Client: How does a nanobody grip a largely helical surface where greasy leucines and valines lie among arginines and glutamates? It has to cover the hydrocarbon without stranding the charges. My target is an ABM domain-containing protein from Alphaproteobacteria.

Target sequence: MESLKNITILRARPGLEEVLGRELERLVQPCRAAIGCLQYRVHKSEDEAGVWCIYETWRSRQDLRDNLRHARMEGYFNVLRHLAEPKFELLTFSEVSTLPAASNVTRPARWRSLPHSTRAQAHRPT

Starting nanobody: QVQLVESGGGLVQPGGSLRLSCVASGFTFNDAIINWFRQAPGKEREFVAGVLTGYDVTYYADSVKGRFTVSRDDAKNTVYLQMNSLKPEDTGVYYCKRIDRDTYEILWGQGTQVTVSS

Predicted structure:
Amino acid sequence: MESLKNITILRARPGLEEVLGRELERLVQPCRAAIGCLQYRVHKSEDEAGVWCIYETWRSRQDLRDNLRHARMEGYFNVLRHLAEPKFELLTFSEVSTLPAASNVTRPARWRSLPHSTRAQAHRPT
Amino acid sequence: QVQLVESGGGLVQPGGSLRLSCVASGFTFNDAIINWFRQAPGKEREFVAGVLTGYDVTYYADSVKGRFTVSRDDAKNTVYLQMNSLKPEDTGVYYCKRIDRDTYEILWGQGTQVTVSS
């Protein structure tokens, strides 16, 4: 049915930027092997050193919950608290957009038709 | 079988020093996460210090930074906690905890008593 999307954003403690990333990468294969994991990817921020993003897709919320309760995750979270700042962002999403048909998906850049997404700069209110 | 055994605890005066040892058997520390915890009477275990083996990364609770140092001796399969400038509030049972790098399973040692008093 619909898959569950999960995004986690972590910020490394000072001096541990790359160590955090390497520790996050160690979970990629175990989590990809977990029941119901459709995608598990670790990303490095291009804008802010030490910021890492985990993008996950799960068959169901129960499968995500079961993975989070796996014995390895308790030990893993005990380690992460020493590598990352205590505040992190964990956001769960359902996709609302429709996937395009299998076709050439080359799209114009970021510009769009107006008027509510109005024509470029020429339509700014005055 | 896999074990952790702590030693080196004792009675010491404020300002004194002790070195605790955590000896592993049944595994090596070269692919492990080793943390020190302590427990004062009537309180929960609290994190003290740790090391992520393989990265040469150590980390400390704020209350012990600058006074305690984690080190290891691979030949003896041992992790140390050097405790300097000891205070009465450092009193407690000190535990070594191992977290497996592959499975993240947790193993505790039996503990060693540290008493800091006049």

Consultant: Every structure and binding effect I describe is computed, not measured. Numbering runs sequentially along each chain, without an antibody scheme.

Client: Tell me whether serine in place of the binder's Ile33 makes binding better or worse.

Consultant: Far better, by prediction, so this variant becomes the current lead. This CDR1 isoleucine rests against the target's Val79, which serine only grazes. The hydrogen bond to target Glu23 also passes from binder Tyr55 to Tyr104. A small polar residue may let the loops settle differently.

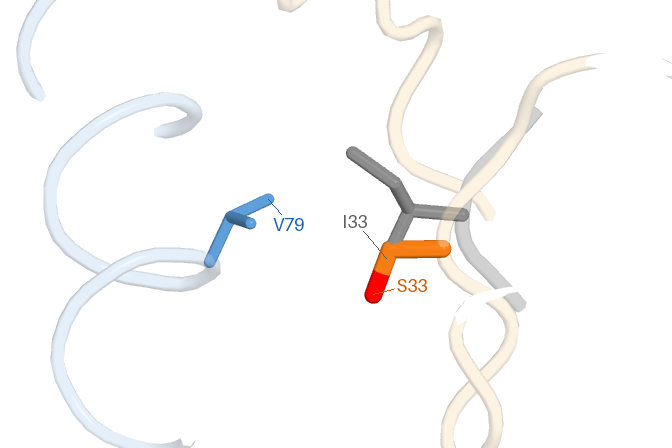
Serine in place of Ile33 near target Val79, with the old side chain gray, the new one orange and the target's residues blue. In every panel, a dashed line is a polar contact in that particular model; some don't hold up in repeat predictions, and the text doesn't count them.

Client: What are lysine, isoleucine and histidine in place of Leu52, Val57 and Tyr59 likely to do?

Consultant: Greatly diminish predicted binding. The original CDR2 residues cover the target's Leu83, Leu16, Val19 and His82, and the variant has no reliable placement. Lysine may suit that greasy patch poorly, but its effect isn't isolated.

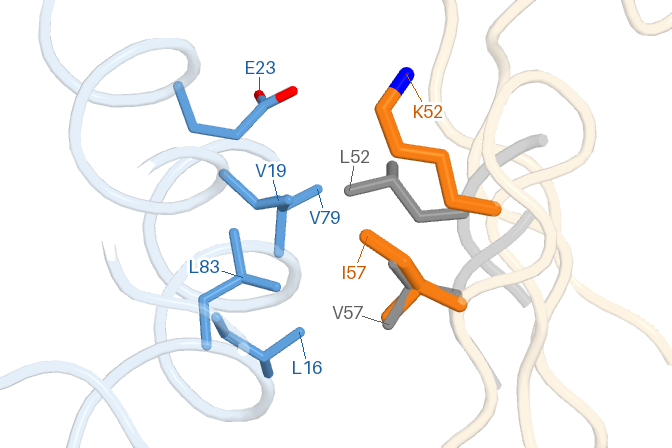
Lysine and isoleucine in place of Leu52 and Val57, overlaid on the earlier pose near target Leu16, Val19 and Leu83.

Client: Should I expect threonine in place of Asp102 to boost binding?

Consultant: Yes, a boost is predicted, and the change stays. This CDR3 aspartate forms a salt bridge with target Arg26, whereas threonine has no lasting partner. The contacts don't explain the gain.

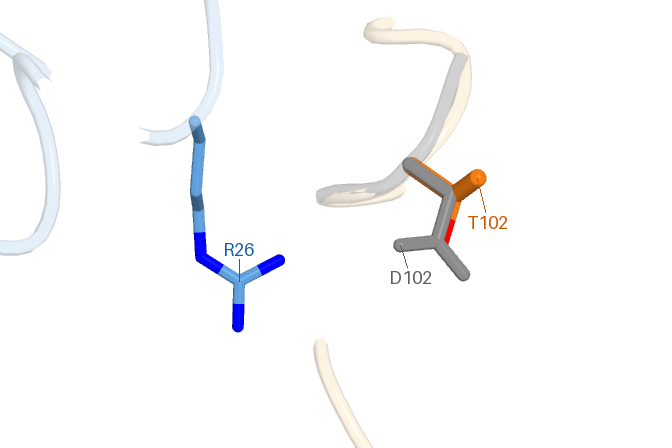
Threonine in place of Asp102 near target Arg26.

Client: Is binding better or worse with phenylalanine, serine and isoleucine in place of Asp31, Arg101 and Tyr104?

Consultant: Far worse, as modelled, with no dependable complex. In the current lead, Asp31 pairs with target Arg26. Arg101 pairs with target Glu23 and makes a backbone hydrogen bond with Arg26, despite their like charges. Tyr104 lies against the target's Leu27, Arg72, Gly75, Tyr76 and Val79. Disturbing any of these could matter.

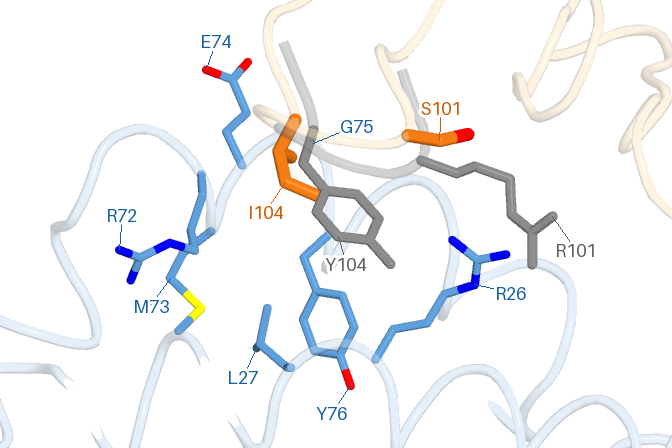
Isoleucine and serine in place of Tyr104 and Arg101, overlaid on the earlier pose near target Arg26, Leu27 and Tyr76.

Client: What's the likely effect of glutamate, glutamine and asparagine in place of Tyr55, Arg101 and Ile106?

Consultant: Much weaker predicted binding, without a settled orientation. Tyr55 covers target Val19 and Arg22, and Ile106 meets target Glu74 and Gly75. The variant gives up nonpolar surface at both positions, along with the charge facing target Glu23.

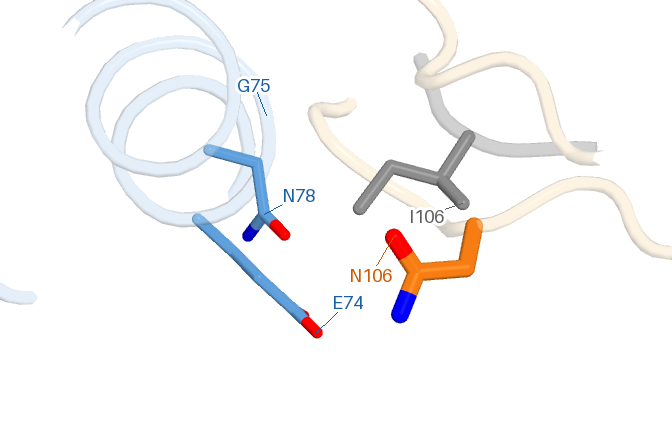
Asparagine in place of Ile106, overlaid on the earlier pose near target Glu74 and Gly75.

Client: Should leucine, glutamate and valine in place of Ser33, Tyr55 and Tyr104 help?

Consultant: No, expect a steep decline. No trustworthy arrangement emerges. Bulk returns beside target Val79 while two contacting rings disappear, so the cause could be crowding, lost packing or both.

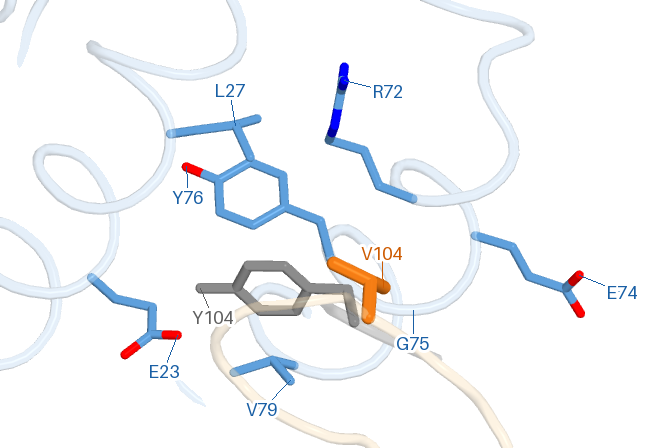
Valine in place of Tyr104, overlaid on the earlier pose near target Glu23, Leu27 and Tyr76.

Client: Tell me how tyrosine in place of Ile99 compares with the current lead.

Consultant: Predicted binding is worse. This CDR3 isoleucine touches the target's Gly75, Asn78 and Val79. Tyrosine trades Asn78 for Tyr76 and hydrogen-bonds to the target backbone at Arg72. However, binder Lys97 loses its hydrogen bond to Asn78, Arg101 stops packing against target Arg26, and the Glu23 hydrogen bond reverts to Tyr55. The larger ring may displace its neighbours.

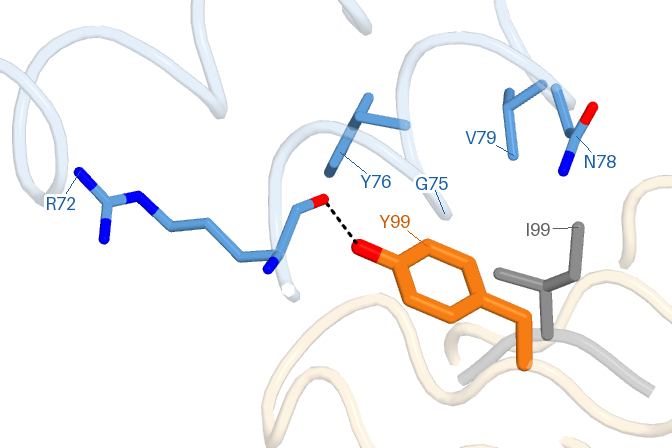
Tyrosine in place of Ile99 near target Arg72, Gly75, Asn78 and Val79.

Client: What are asparagine, proline and asparagine in place of Asp31, Gly54 and Asp56 likely to do?

Consultant: Enhance predicted binding, and all three carry forward. Asn31 only brushes target Arg26, giving up the salt bridge, while positions 54 and 56 have no stable contact before or after. Binder Leu52 and Tyr55 now meet target Glu23, with Tyr55 taking over Tyr104's hydrogen bond. Proline may stiffen CDR2, though no single change can take the credit.

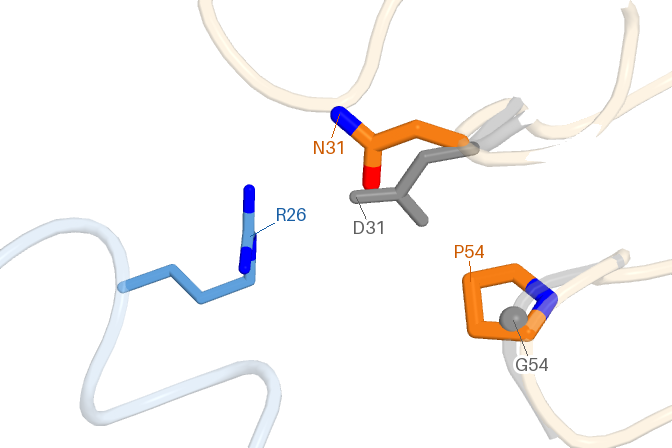
Asparagine and proline in place of Asp31 and Gly54, with target Arg26.

Client: Should I expect a boost from phenylalanine in place of Tyr104?

Consultant: No, expect a decline. Both rings contact the target's Leu27, Arg72, Gly75 and Tyr76. The hydroxyl seems useful, but Tyr104 has no hydrogen bond to the target in the current lead, so the contacts leave the reason open.

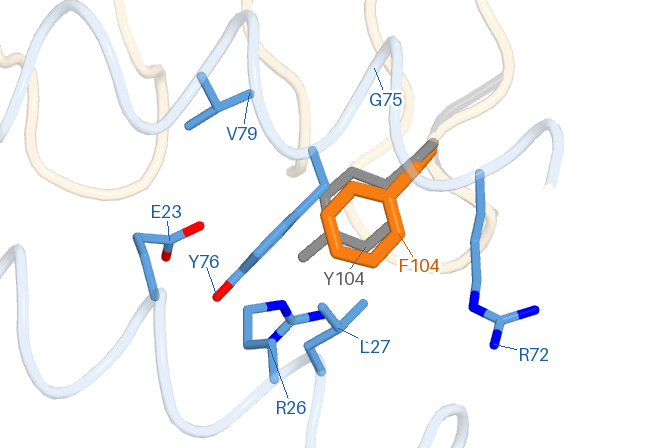
Phenylalanine in place of Tyr104 near target Leu27, Arg72, Gly75 and Tyr76.

Client: Do isoleucine, lysine and isoleucine in place of Ser33, Leu52 and Tyr55 leave binding better or worse?

Consultant: Far worse, by prediction, with no credible docking. Leu52 nestles against the target's Glu23, Val79 and Leu83, where lysine might bury a charge. Ile55 cannot keep tyrosine's hydrogen bond, and Ile33 reverses an earlier gain.

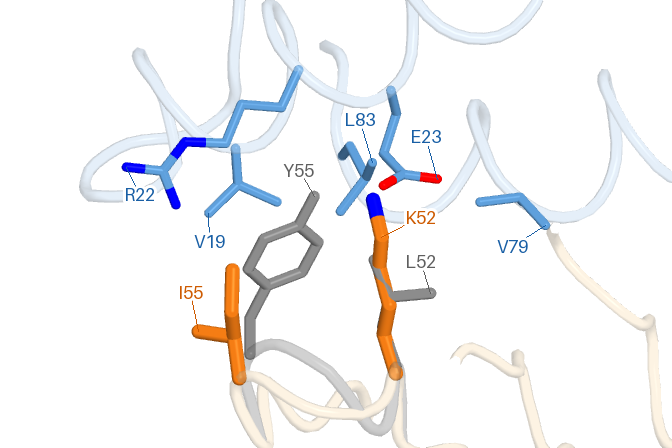
Lysine and isoleucine in place of Leu52 and Tyr55, overlaid on the earlier pose near target Glu23, Val79 and Leu83.

Client: What would arginine, tryptophan and threonine in place of Tyr55, Arg101 and Tyr104 do?

Consultant: Sharply diminish modelled binding, leaving the placement uncertain. Arginine may repel target Arg22, tryptophan cannot keep the salt bridge to target Glu23, and threonine offers much less surface than tyrosine.

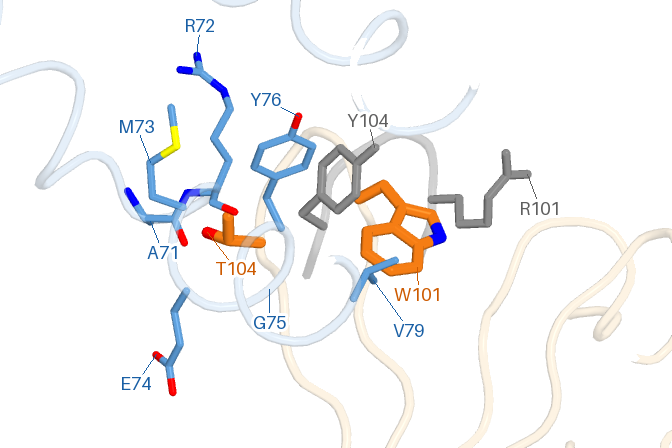
Threonine and tryptophan in place of Tyr104 and Arg101, overlaid on the earlier pose near target Arg72, Gly75 and Tyr76.

Client: Should aspartate, proline and aspartate in place of Asn31, Ser33 and Asn56 boost binding?

Consultant: No, expect a large drop. Position 31 loses its faint touch on target Arg26, proline skims target Val79 as serine does, and position 56 still has no steady partner. Proline might distort the backbone, but the contacts explain little.

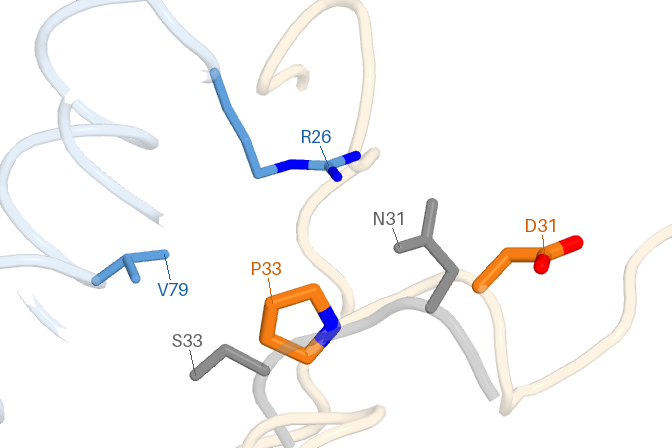
Proline and aspartate in place of Ser33 and Asn31, with target Arg26 and Val79.

Client: Tell me how phenylalanines in place of Leu52 and Ile99, with serine in place of Tyr104, fare.

Consultant: Far worse in predicted binding, with no convincing fit. Two aliphatic residues flanking target Val79 become bulkier rings, while the ring against target Leu27 and Tyr76 vanishes. That could overfill one spot and empty another.

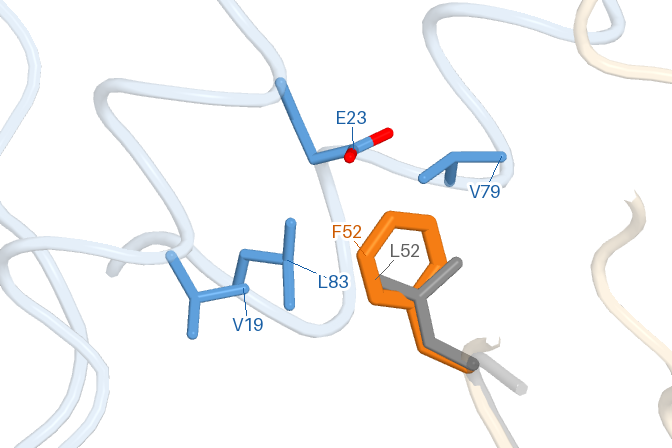
Phenylalanine in place of Leu52, overlaid on the earlier pose near target Glu23, Val79 and Leu83.

Client: What's likely with phenylalanine, glycine and phenylalanine in place of Asn31, Val57 and Tyr104?

Consultant: Greatly diminished binding is predicted, and the complex is poorly defined. Glycine removes the side chain touching target Leu16, Phe31 puts a greasy ring near target Arg26, and Phe104 is already unfavorable alone.

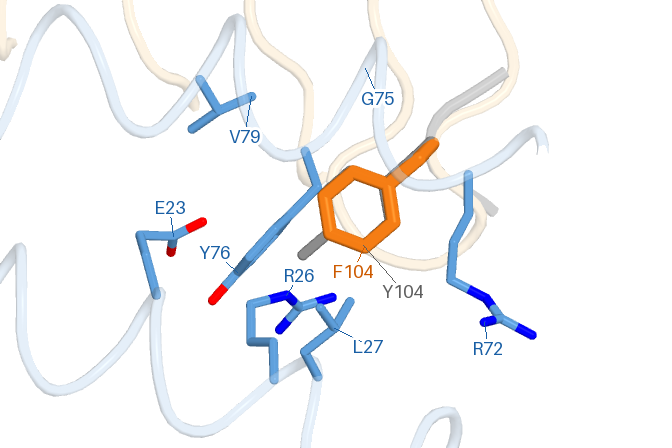
Phenylalanine in place of Tyr104, overlaid on the earlier pose near target Leu27, Arg72 and Tyr76.

Client: Should I expect lysine in place of Asn31 to help?

Consultant: No, expect much weaker binding. Asparagine lightly touches target Arg26, while lysine finds no consistent contact. Repulsion between the two positive charges is a plausible cause.

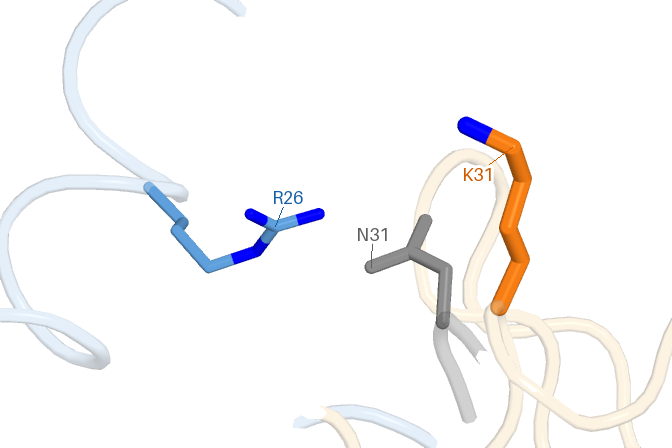
Lysine in place of Asn31 near target Arg26.

Client: Is binding better or worse with aspartates in place of Asn31, Tyr55 and Asn56?

Consultant: Better, as computed, making this the current lead. Asp31 regains its salt bridge to target Arg26. Asp55 exchanges tyrosine's contacts with target Val19, Arg22 and Glu23 for a salt bridge to Arg22, and Asp56 has no lasting target partner. Binder Tyr104 recovers its Glu23 hydrogen bond and packs more widely, while Leu52 and Ile99 lose some contact. Matching the arginines probably helps, though the changes come together.

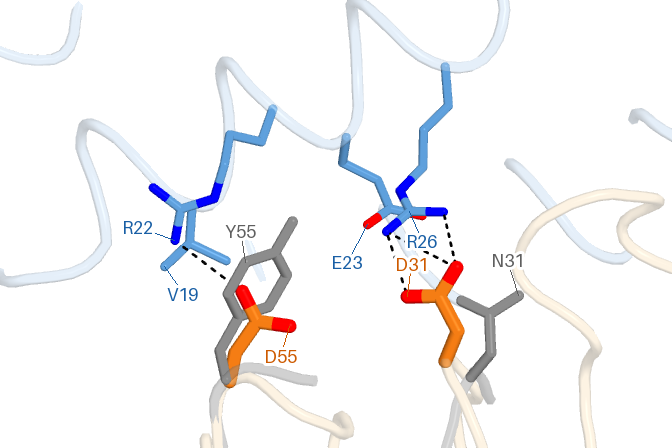
Aspartates in place of Tyr55 and Asn31 near target Arg22 and Arg26.

Client: What's alanine in place of Ser33 likely to do?

Consultant: Greatly diminish predicted binding. Both residues merely graze target Val79, yet the binder shifts. Its Leu52, Val57 and Tyr104 lose their holds on the target's Leu83, Leu16 and Glu23, respectively. Smallness alone seems insufficient, and serine's hydroxyl may help position the loops.

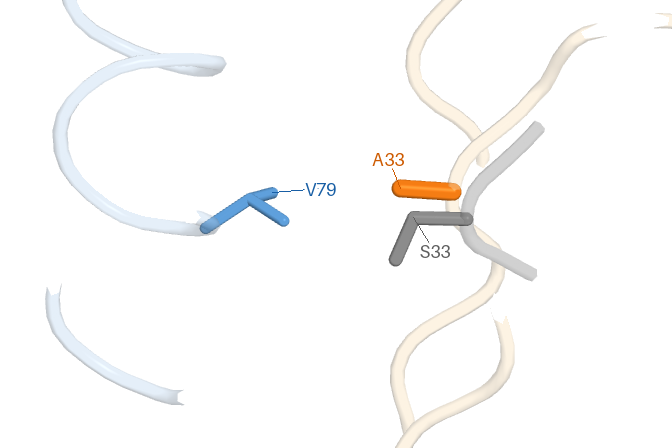
Alanine in place of Ser33 near target Val79.

Client: Should glutamate, valine and isoleucine in place of Asp31, Ile99 and Tyr104 boost binding?

Consultant: No, expect a severe decline, with no reliable binding geometry. Glutamate lengthens the partner of target Arg26, valine shortens the side chain against target Gly75 and Val79, and isoleucine removes both ring and hydroxyl. Their effects can't be separated.

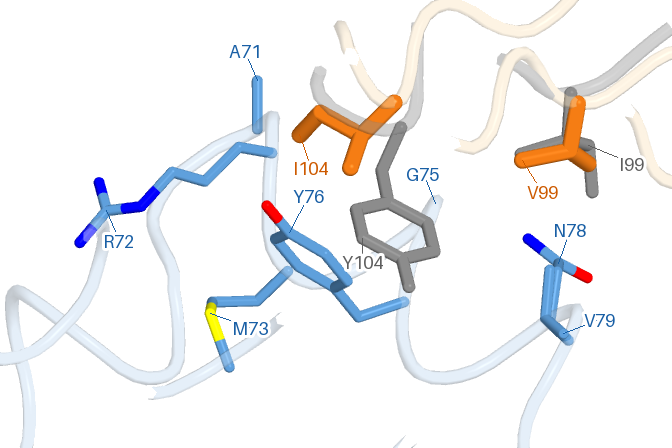
Isoleucine and valine in place of Tyr104 and Ile99, overlaid on the earlier pose near target Gly75, Tyr76 and Val79.

Client: Which design comes out best?

Consultant: The one carrying Ser33, Pro54, Asp55 and Thr102, with positions 31 and 56 back at aspartate. It is predicted to bind far better than the start, through a confidently modelled interface.

Its sequence: QVQLVESGGGLVQPGGSLRLSCVASGFTFNDASINWFRQAPGKEREFVAGVLTPDDVTYYADSVKGRFTVSRDDAKNTVYLQMNSLKPEDTGVYYCKRIDRTTYEILWGQGTQVTVSS

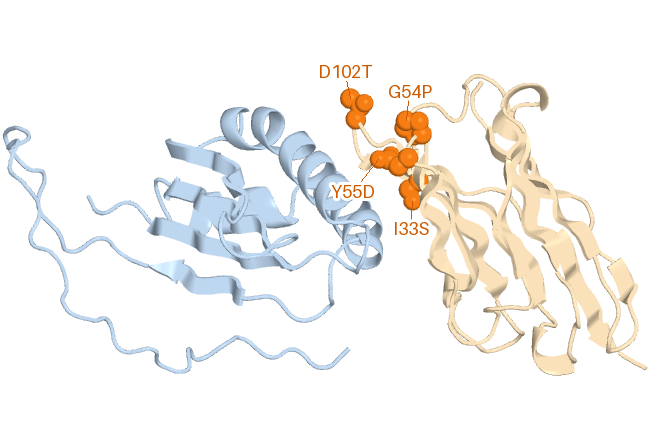
The final complex, with the target pale blue, the binder pale orange and side chains that differ from the start as orange spheres.

Client: So what does this target want from a binder?

Consultant: The predictions favor complementary charges beside a closely fitted nonpolar patch. Binder Asp31, Asp55 and Arg101 pair with target Arg26, Arg22 and Glu23, respectively. Tyr104 supplies broad packing and a hydrogen bond, and every variant replacing it fares worse. Aliphatic Leu52, Val57, Ile99 and Ile106 add packing, while Phe47 and Tyr59 meet target His82 and Lys97 hydrogen-bonds to target Asn78, though most of these are never changed alone.

They also favor small, polar serine at binder position 33 and threonine over aspartate at 102, so not every salt bridge is worth keeping. They argue against lysine at 31, an aromatic ring at 99, and stripping out several packing residues at once.